# Fitting a helical minibinder to archaeal adenosylmethionine decarboxylase

This site on archaeal adenosylmethionine decarboxylase is built largely from β-strands, with aliphatic and aromatic side chains lying among histidines, acids and arginines. A binder has to cover the greasy parts while giving any polar group it buries a substitute for water. The starting design is a helical minibinder of 86 residues. All structures and binding outcomes here come from computation, not experiment.

Target sequence: MNGQHFILDAVCGTEERAKLDDEKLMQKVLSELPDVIKMNKLAAPFIVRGAEHNPGLTGVAIIETSNIVLHTFTETGKFSLDIFSVRQIDEEKVLEYMREKFNFKILRRNMFERL

Starting binder: HHEEEEEESEEEERYEAYAEFWEVARRVYREAETGGEEEVEAGIQQLIDFMEEKLGMKFTPEQQQKFKRSMRESFEARRRRRAAAQ

Modelled complex:
């Protein structure tokens, strides 16, 4: 097993929309998710705002053996999470962590094997 | 019909883009371990270019400089930890 790619697409209710635009919360999520997938934190997460026609945040955590990308879409209440890792990703712990931060309905989740 | 095919195509593009990002990041970290400053700087720039072109991120010049400093600090910290472990 050479690595995995986990995706999670989700939609939040209106009560959660402020969280999807909260840079401090995204910073926290991207700083803590490496611990959840048992990877060393090597650099602070990097977050930018989306364009005016697609408001939301995009954050990236680049780690020695993995990376994490989180997009939020404030007009639709959706987020998309991508985790690549050279190791097995504990999908259930990732979901458990995300449920601690957001109340959401899963639109799609997949785990893909990488070489 | 049309919606299903479009959805599958978009999903494949997403997976390919993120898989490519991961490969670039992995290579940059490997090169930082053994390469010189020129290879490291080129790798950092490749990450920025990829994030702008493929992931839709839009960096101001200030954000680019901040990202570059963060990545350099990450590589230096990694080298120190590896040296201390030997």
């Amino acid at each position: 097993m050479n690595g995995q790619h986990f995706i999670l697409d989700a939609v939040c209710g209106t009560e959660e929309r402020a969280k999807l635009d909260d840079e401090k919360l995204m910073q926290k999520v991207l700083s803590e998710l490496p611990d959840v997938i048992k990877m060393n934190k090597l650099a602070a997460p990097f977050i930018v705002r989306g364009a005016e026609h697609n408001p939301g945040l995009t954050g990236v955590a680049i780690i020695e053996t993995s990376n994490i990308v989180l997009h939020t879409f404030t007009e639709t209440g959706k987020f998309s999470l991508d985790i690549f890792s050279v190791r097995q990703i504990d999908e259930e712990k990732v979901l458990e962590y995300m449920r601690e931060k957001f109340n959401f309905k899963i639109l799609r989740r997949n785990m893909f094997e990488r070489l | 019909h049309h919606e299903e095919e479009e959805e599958e195509s978009e999903e494949e593009e997403r997976y390919e883009a993120y898989a490519e990002f991961w490969e670039v990041a992995r290579r940059v970290y490997r090169e930082a371990e053994t390469g010189g400053e020129e290879e490291v700087e080129a790798g950092i720039q490749q990450l920025i270019d990829f994030m702008e072109e493929k992931l839709g991120m839009k960096f101001t010049p200030e954000q680019q400089q901040k990202f570059k400093r963060s990545m350099r600090e990450s590589f230096e910290a990694r080298r120190r930890r590896r040296a201390a472990a030997q």

Each step makes one or more swaps in the parent, the best binder up to that point.

## 1. M51L

Met51, in the binder's second helix, rests against target Val60. With leucine there, the design is predicted to bind better and becomes the parent. Leu51 only grazes Val60, and some packing by the first helix is lost, so the contacts do not explain the gain.

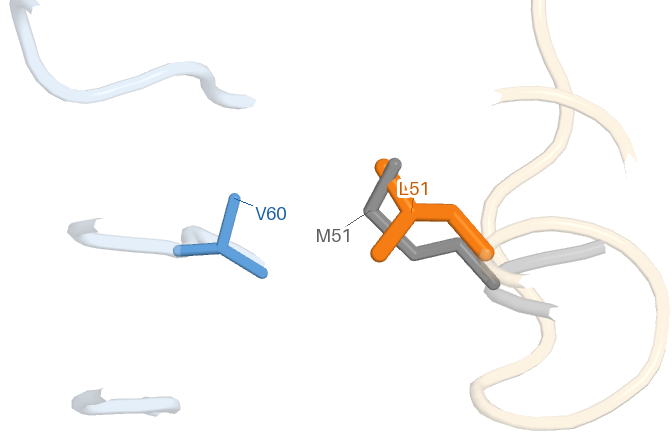
M51L beside target Val60, with the old side chain in gray, the new one in orange and target residues in blue. Each close-up shows one of several predicted models, with close polar atoms joined by dashes; the text counts only contacts that most of the models share.

## 2. W22Y

Trp22, in the binder's first helix, covers target Ser66, Phe84 and Val86. The tyrosine variant is predicted to bind more tightly, and the swap is kept. Tyr22 holds the same partners and adds target Thr65. A smaller ring with a hydroxyl may better suit this border between hydrophobic and polar side chains.

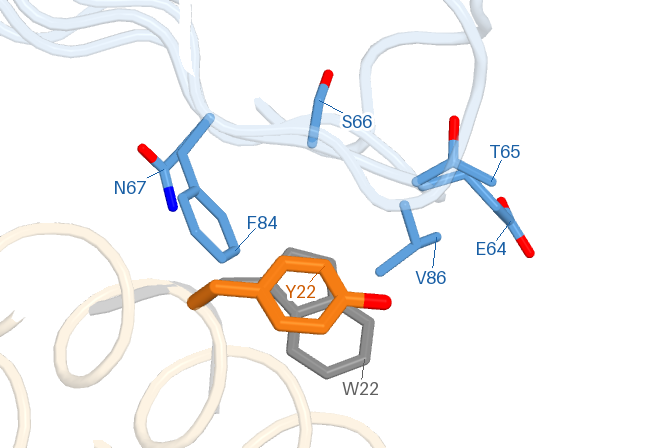
W22Y with target Thr65, Ser66, Phe84 and Val86.

## 3. F21Y

The neighboring binder residue, Phe21, lies against target Val60, Ile62, Asn67 and Val69. Given a hydroxyl on this ring, the design is predicted to bind worse, so phenylalanine stays. Tyr21 keeps Asn67 and Val69 but loses Val60 and Ile62, probably because those aliphatic side chains offer a hydroxyl no hydrogen bond to replace the water it sheds.

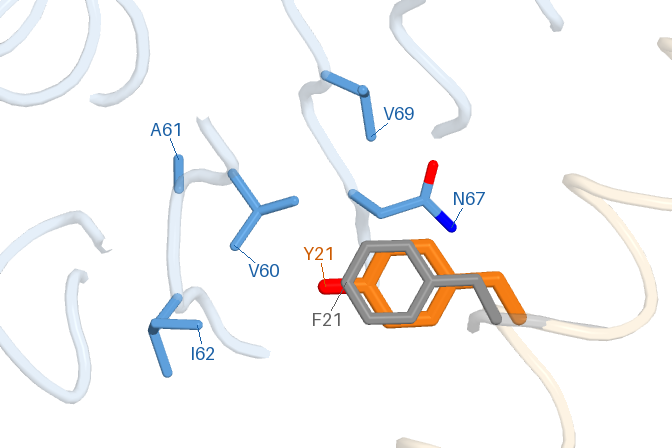
F21Y among target Val60, Ile62, Asn67 and Val69.

## 4. E11G

Glu11, early in the binder's first helix, forms a salt bridge with target Arg108, hydrogen-bonds to Asn110 and touches Phe112. Predicted binding is about the same with glycine, and the parent is retained. Gly11 makes no lasting contact with the target, which suggests that the glutamate's interactions bring little net benefit, perhaps because water competes for them.

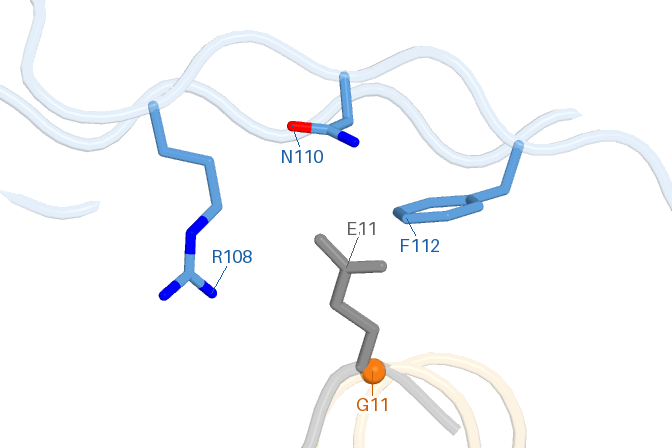
E11G near target Arg108, Asn110 and Phe112.

## 5. R14A/Y15F

In the first helix, binder Arg14 forms salt bridges with target Asp9 and Asp82, hydrogen-bonds to Ser80 and touches Ile7, while sitting near the like charge of Arg108. Binder Tyr15 contacts target His5, Phe84 and Arg114. The double variant is predicted to bind better, and both swaps carry forward.

Ala14 merely brushes target His5, whereas Phe15 keeps the tyrosine's partners and adds target Gly3, Gln4 and Phe112. Binder Tyr18 also gains a backbone hydrogen bond with target Asn67. Removing the arginine's bulk and the hydroxyl may let the helix settle against the strands, though neither swap can be credited alone.

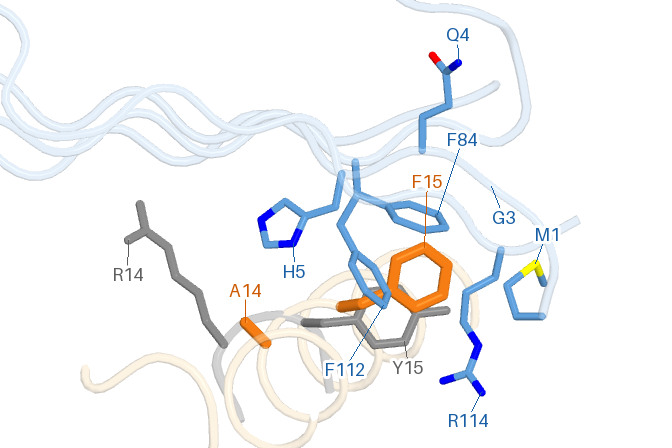
R14A/Y15F with target Gly3, Gln4, His5, Phe84, Phe112 and Arg114.

## 6. Y18R/R26E

Binder Tyr18 lies against target His5, Val69, Asp82 and Phe84, with a hydrogen bond to Asp82 and a backbone one with Asn67. Arg26, farther along the same helix, has no persistent target contact. This variant is predicted to bind far more weakly and is dropped.

It cannot be placed reliably on the target, so its contacts are unknown. Losing the well-connected tyrosine is the likelier cause, but the charge reversal at position 26 may contribute.

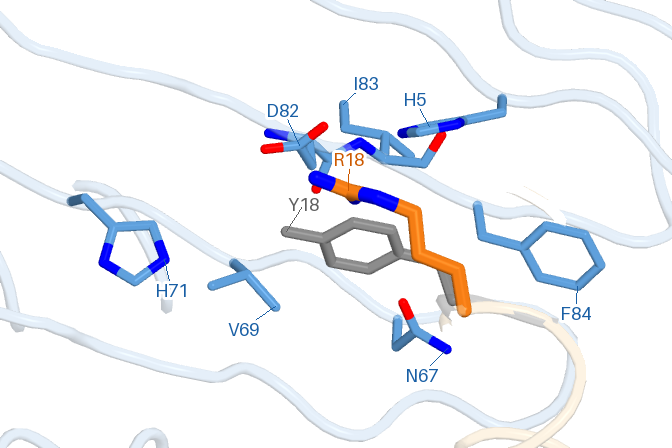
Y18R, laid onto the parent's pose, with target His5, Asn67, Val69, Asp82 and Phe84.

## 7. R26Q/F67H

Binder Arg26 lacks a regular partner on the target, and Phe67, in the binder's third helix, meets target Phe46. With both swapped, the design is predicted to bind worse, and the parent stands.

Gln26 hydrogen-bonds to the backbone of target Ile63 and Glu64, and His67 still meets Phe46. However, other third-helix residues lose contact with target Ala43, Phe46 and Val48. A polar imidazole may suit this greasy patch poorly, although its effect is not separated from the glutamine's.

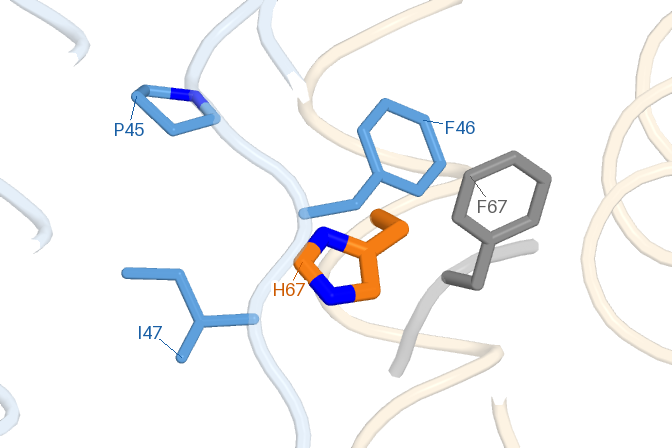
F67H beside target Pro45, Phe46 and Ile47.

## 8. Y18K

Binder Tyr18, which spans target His5, Val69 and Phe84 and hydrogen-bonds to Asp82, is now replaced on its own. The lysine variant is predicted to bind far worse and is discarded. No dependable bound arrangement emerges. A positive charge near target Asp82 appears to be no substitute for a broad ring with a hydroxyl, a reading that also fits the arginine in step 6.

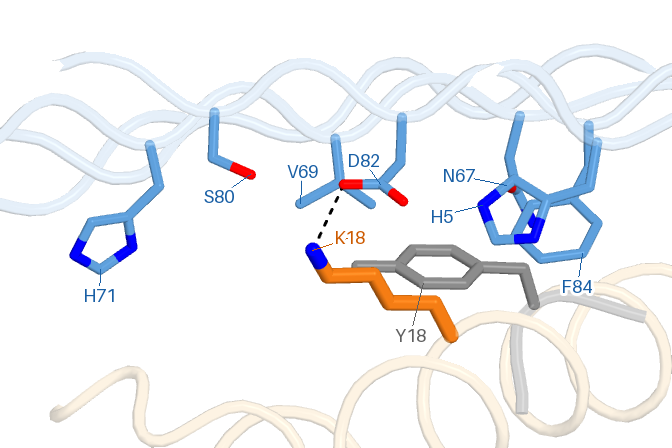
Y18K with target His5, Val69, His71, Asp82 and Phe84.

## 9. K58Y/F67W

Lys58, in the loop before the binder's third helix, skims target Val48 and Arg49, while binder Phe67 sits against target Phe46. Predicted binding is much weaker with this pair, and neither swap is kept.

Tyr58 only grazes Val48, and Trp67 stays on Phe46. Binder Phe21 loses target Val69, and binder Arg78 loses its salt bridge with target Glu64. The added bulk may shift the binder across the site, but either swap could be responsible.

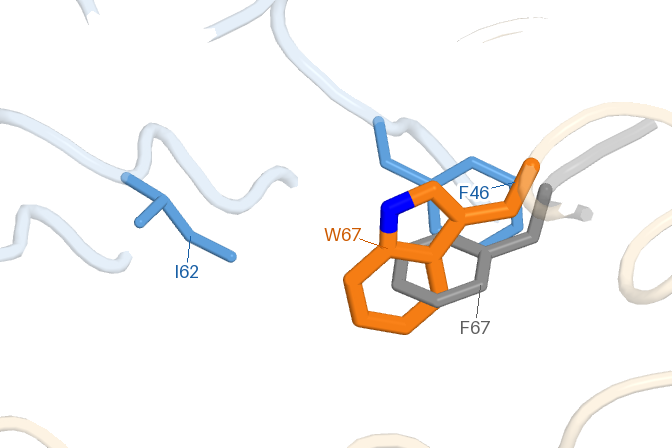
F67W with target Phe46 and Ile62.

## 10. Y22E

In the current parent, binder Tyr22 covers target Met1, Thr65, Phe84 and Val86. With glutamate, the design is predicted to bind far more weakly, so tyrosine remains. The modelled complex is too uncertain to read contacts from. Since tryptophan and tyrosine are both accommodated here, this largely nonpolar patch probably needs a ring and penalizes a buried carboxylate.

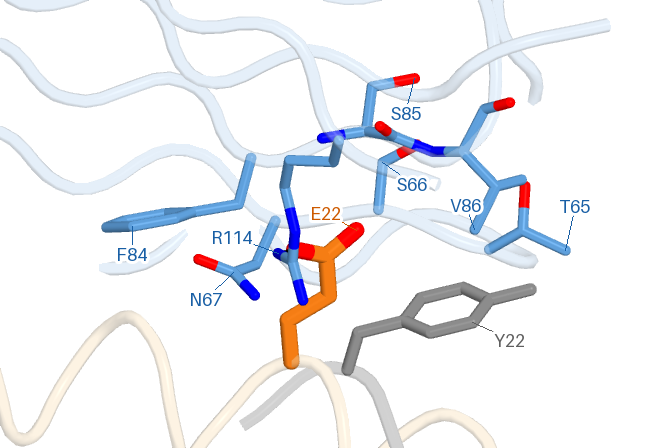
Y22E near target Thr65, Ser66, Phe84 and Val86.

## 11. E11M

Binder Glu11 now hydrogen-bonds to target Asn110 and touches Phe112. Methionine leaves predicted binding essentially unchanged and is not adopted. Met11 trades the hydrogen bond for contact with target Ile7 while keeping Phe112. Together with the glycine result, this suggests that position 11 carries little of the interface.

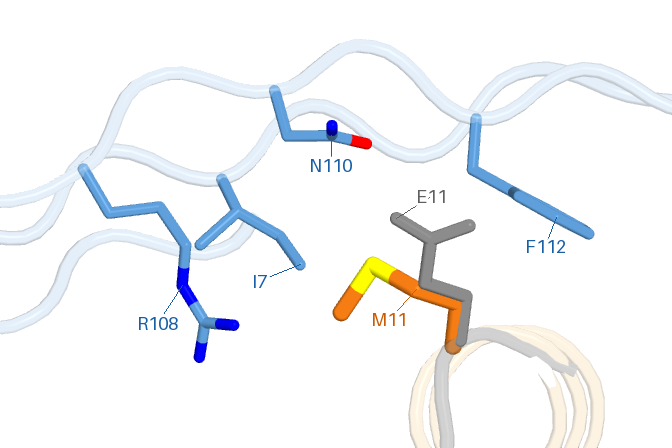
E11M with target Ile7, Arg108, Asn110 and Phe112.

## 12. F15M/L51I

Binder Phe15 fits among target Gly3, Gln4, His5, Phe84, Phe112 and Arg114, while binder Leu51 lightly contacts target Val60. The variant is predicted to bind far worse and is set aside.

Met15 reaches target His5, Ile7 and Phe112 but gives up the ring's other partners, and Ile51 has no stable contact. Binder Tyr18 also loses its hydrogen bond to target Asp82. Loss of the flat ring is a plausible cause, though β-branched isoleucine could also disturb the second helix.

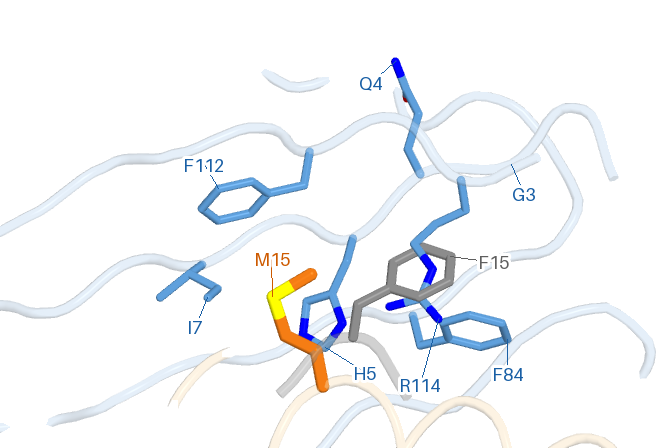
F15M among target Gly3, His5, Ile7, Phe84, Phe112 and Arg114.

## 13. E12K

Glu12, in the binder's first helix, leans on target Phe112. With its charge reversed, the design is predicted to bind about as well as the parent, which is retained. Lys12 leaves Phe112 and lies near the positive charge of target Arg114. A flexible side chain with access to water may escape most of that repulsion.

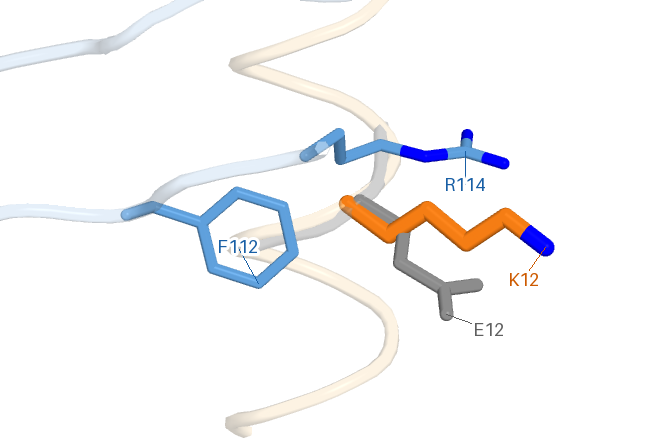
E12K beside target Phe112 and Arg114.

## 14. Y29I

Tyr29, late in the binder's first helix, contacts Leu42 in a target loop. The isoleucine variant is predicted to bind much more weakly and goes no further. Ile29 still touches Leu42, and binder Glu11 even gains a salt bridge with target Arg108, so the contacts leave the drop unexplained. The tyrosine may help to support the binder's own fold.

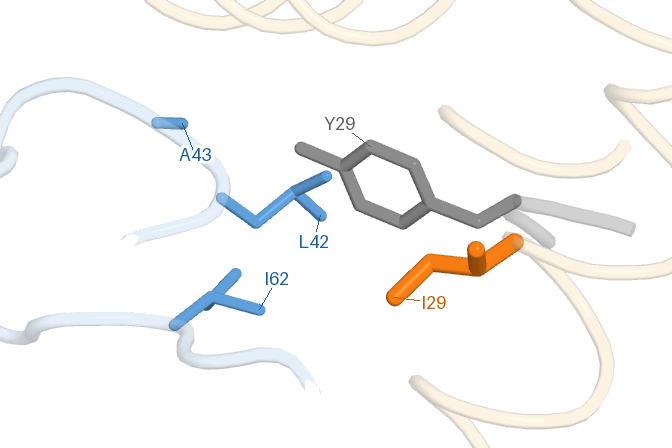
Y29I with target Leu42, Ala43 and Ile62.

## 15. M57A

From the binder's loop, Met57 reaches target Val48, Thr58 and Val60. Cutting it back to alanine makes predicted binding far worse, so methionine stays. Ala57 scarcely reaches Val48, and binder Phe21 loses target Val69. New contacts from binder Leu51 and Leu55 do not compensate, probably because the long side chain is needed to fill the space above these strands.

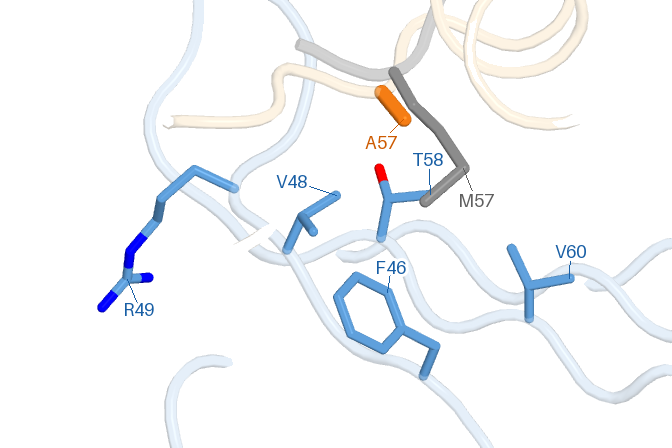
M57A over target Val48, Thr58 and Val60.

## 16. A25T/Q63E

Ala25, in the binder's first helix, just reaches target Ile62, and Gln63, in its third, rests on target Val48. Together the swaps give a design that is predicted to bind more tightly, and it becomes the parent.

Thr25 lightly contacts target Leu42 and Ile62. Glu63 lies across target Phe46 and Val48 and hydrogen-bonds to the backbone of Arg49, while binder Phe67 gains target Ile62. The hydrogen bond and fuller packing may both help, but each swap's share is unknown.

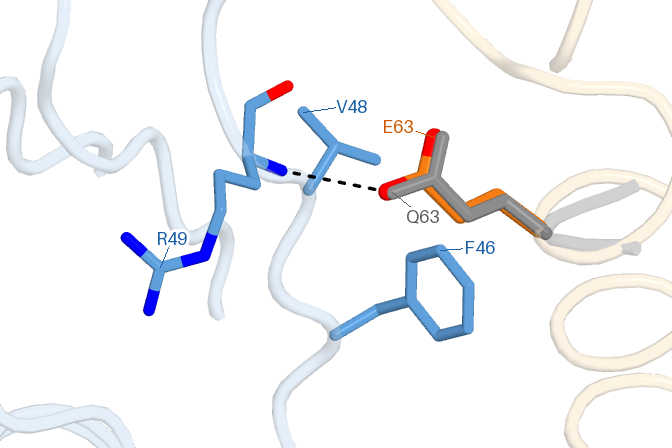
Q63E with target Phe46, Val48 and Arg49.

## 17. K66R

Lys66, in the binder's third helix, lies along target Phe46. Arginine makes no appreciable difference to predicted binding, and lysine is kept. Arg66 holds the same contact, although binder Glu63 slips off Phe46. Either long, positive side chain seems able to flank this ring.

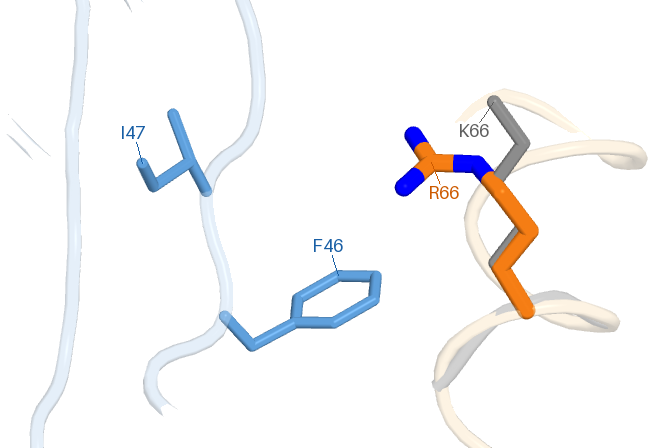
K66R beside target Phe46 and Ile47.

## The resulting design

The best design is the one from step 16, carrying R14A/Y15F/W22Y/A25T/M51L/Q63E. It is predicted to bind far better than the starting binder, and its interface is modelled with confidence.

Final binder: HHEEEEEESEEEEAFEAYAEFYEVTRRVYREAETGGEEEVEAGIQQLIDFLEEKLGMKFTPEEQQKFKRSMRESFEARRRRRAAAQ

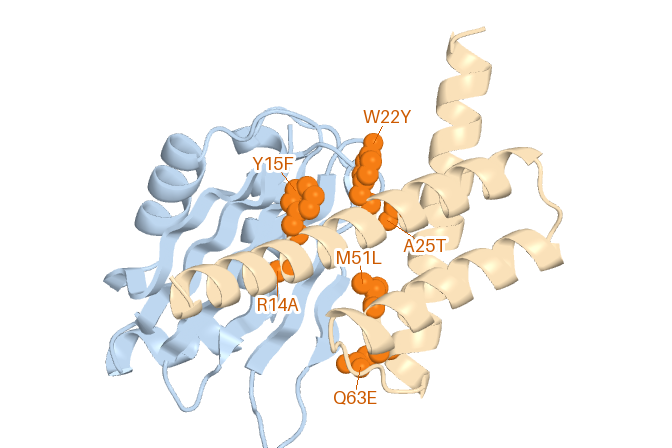
The final complex, with the target in pale blue, the binder in pale orange and side chains that differ from the start as orange spheres.

## What this target wants from a binder

The predictions favor a row of aromatic side chains along the binder's first helix. Tyr18 combines packing with a hydrogen bond to target Asp82, Phe21 offers an unsubstituted ring to target Ile62 and Val69, and Tyr22 covers target Phe84 and Val86. Binder Tyr29 is strongly preferred to isoleucine, for unclear reasons. Phenylalanine also looks favorable at position 15, against target His5 and Phe112, though that evidence comes from paired swaps.

Elsewhere, they favor a long hydrophobic side chain at binder position 57, over target Val48 and Val60, and leucine over methionine at 51. Paired swaps tentatively support keeping binder Phe67 against target Phe46, combining Thr25 with Glu63, and placing alanine at 14.

The changes to avoid in the binder are a positive residue at 18, an acid at 22, a hydroxyl on the ring at 21 and truncation at 57. Positions 11, 12 and 66 tolerate the swaps tried. Overall, predicted binding appears to depend more on well-fitted nonpolar surface than on salt bridges.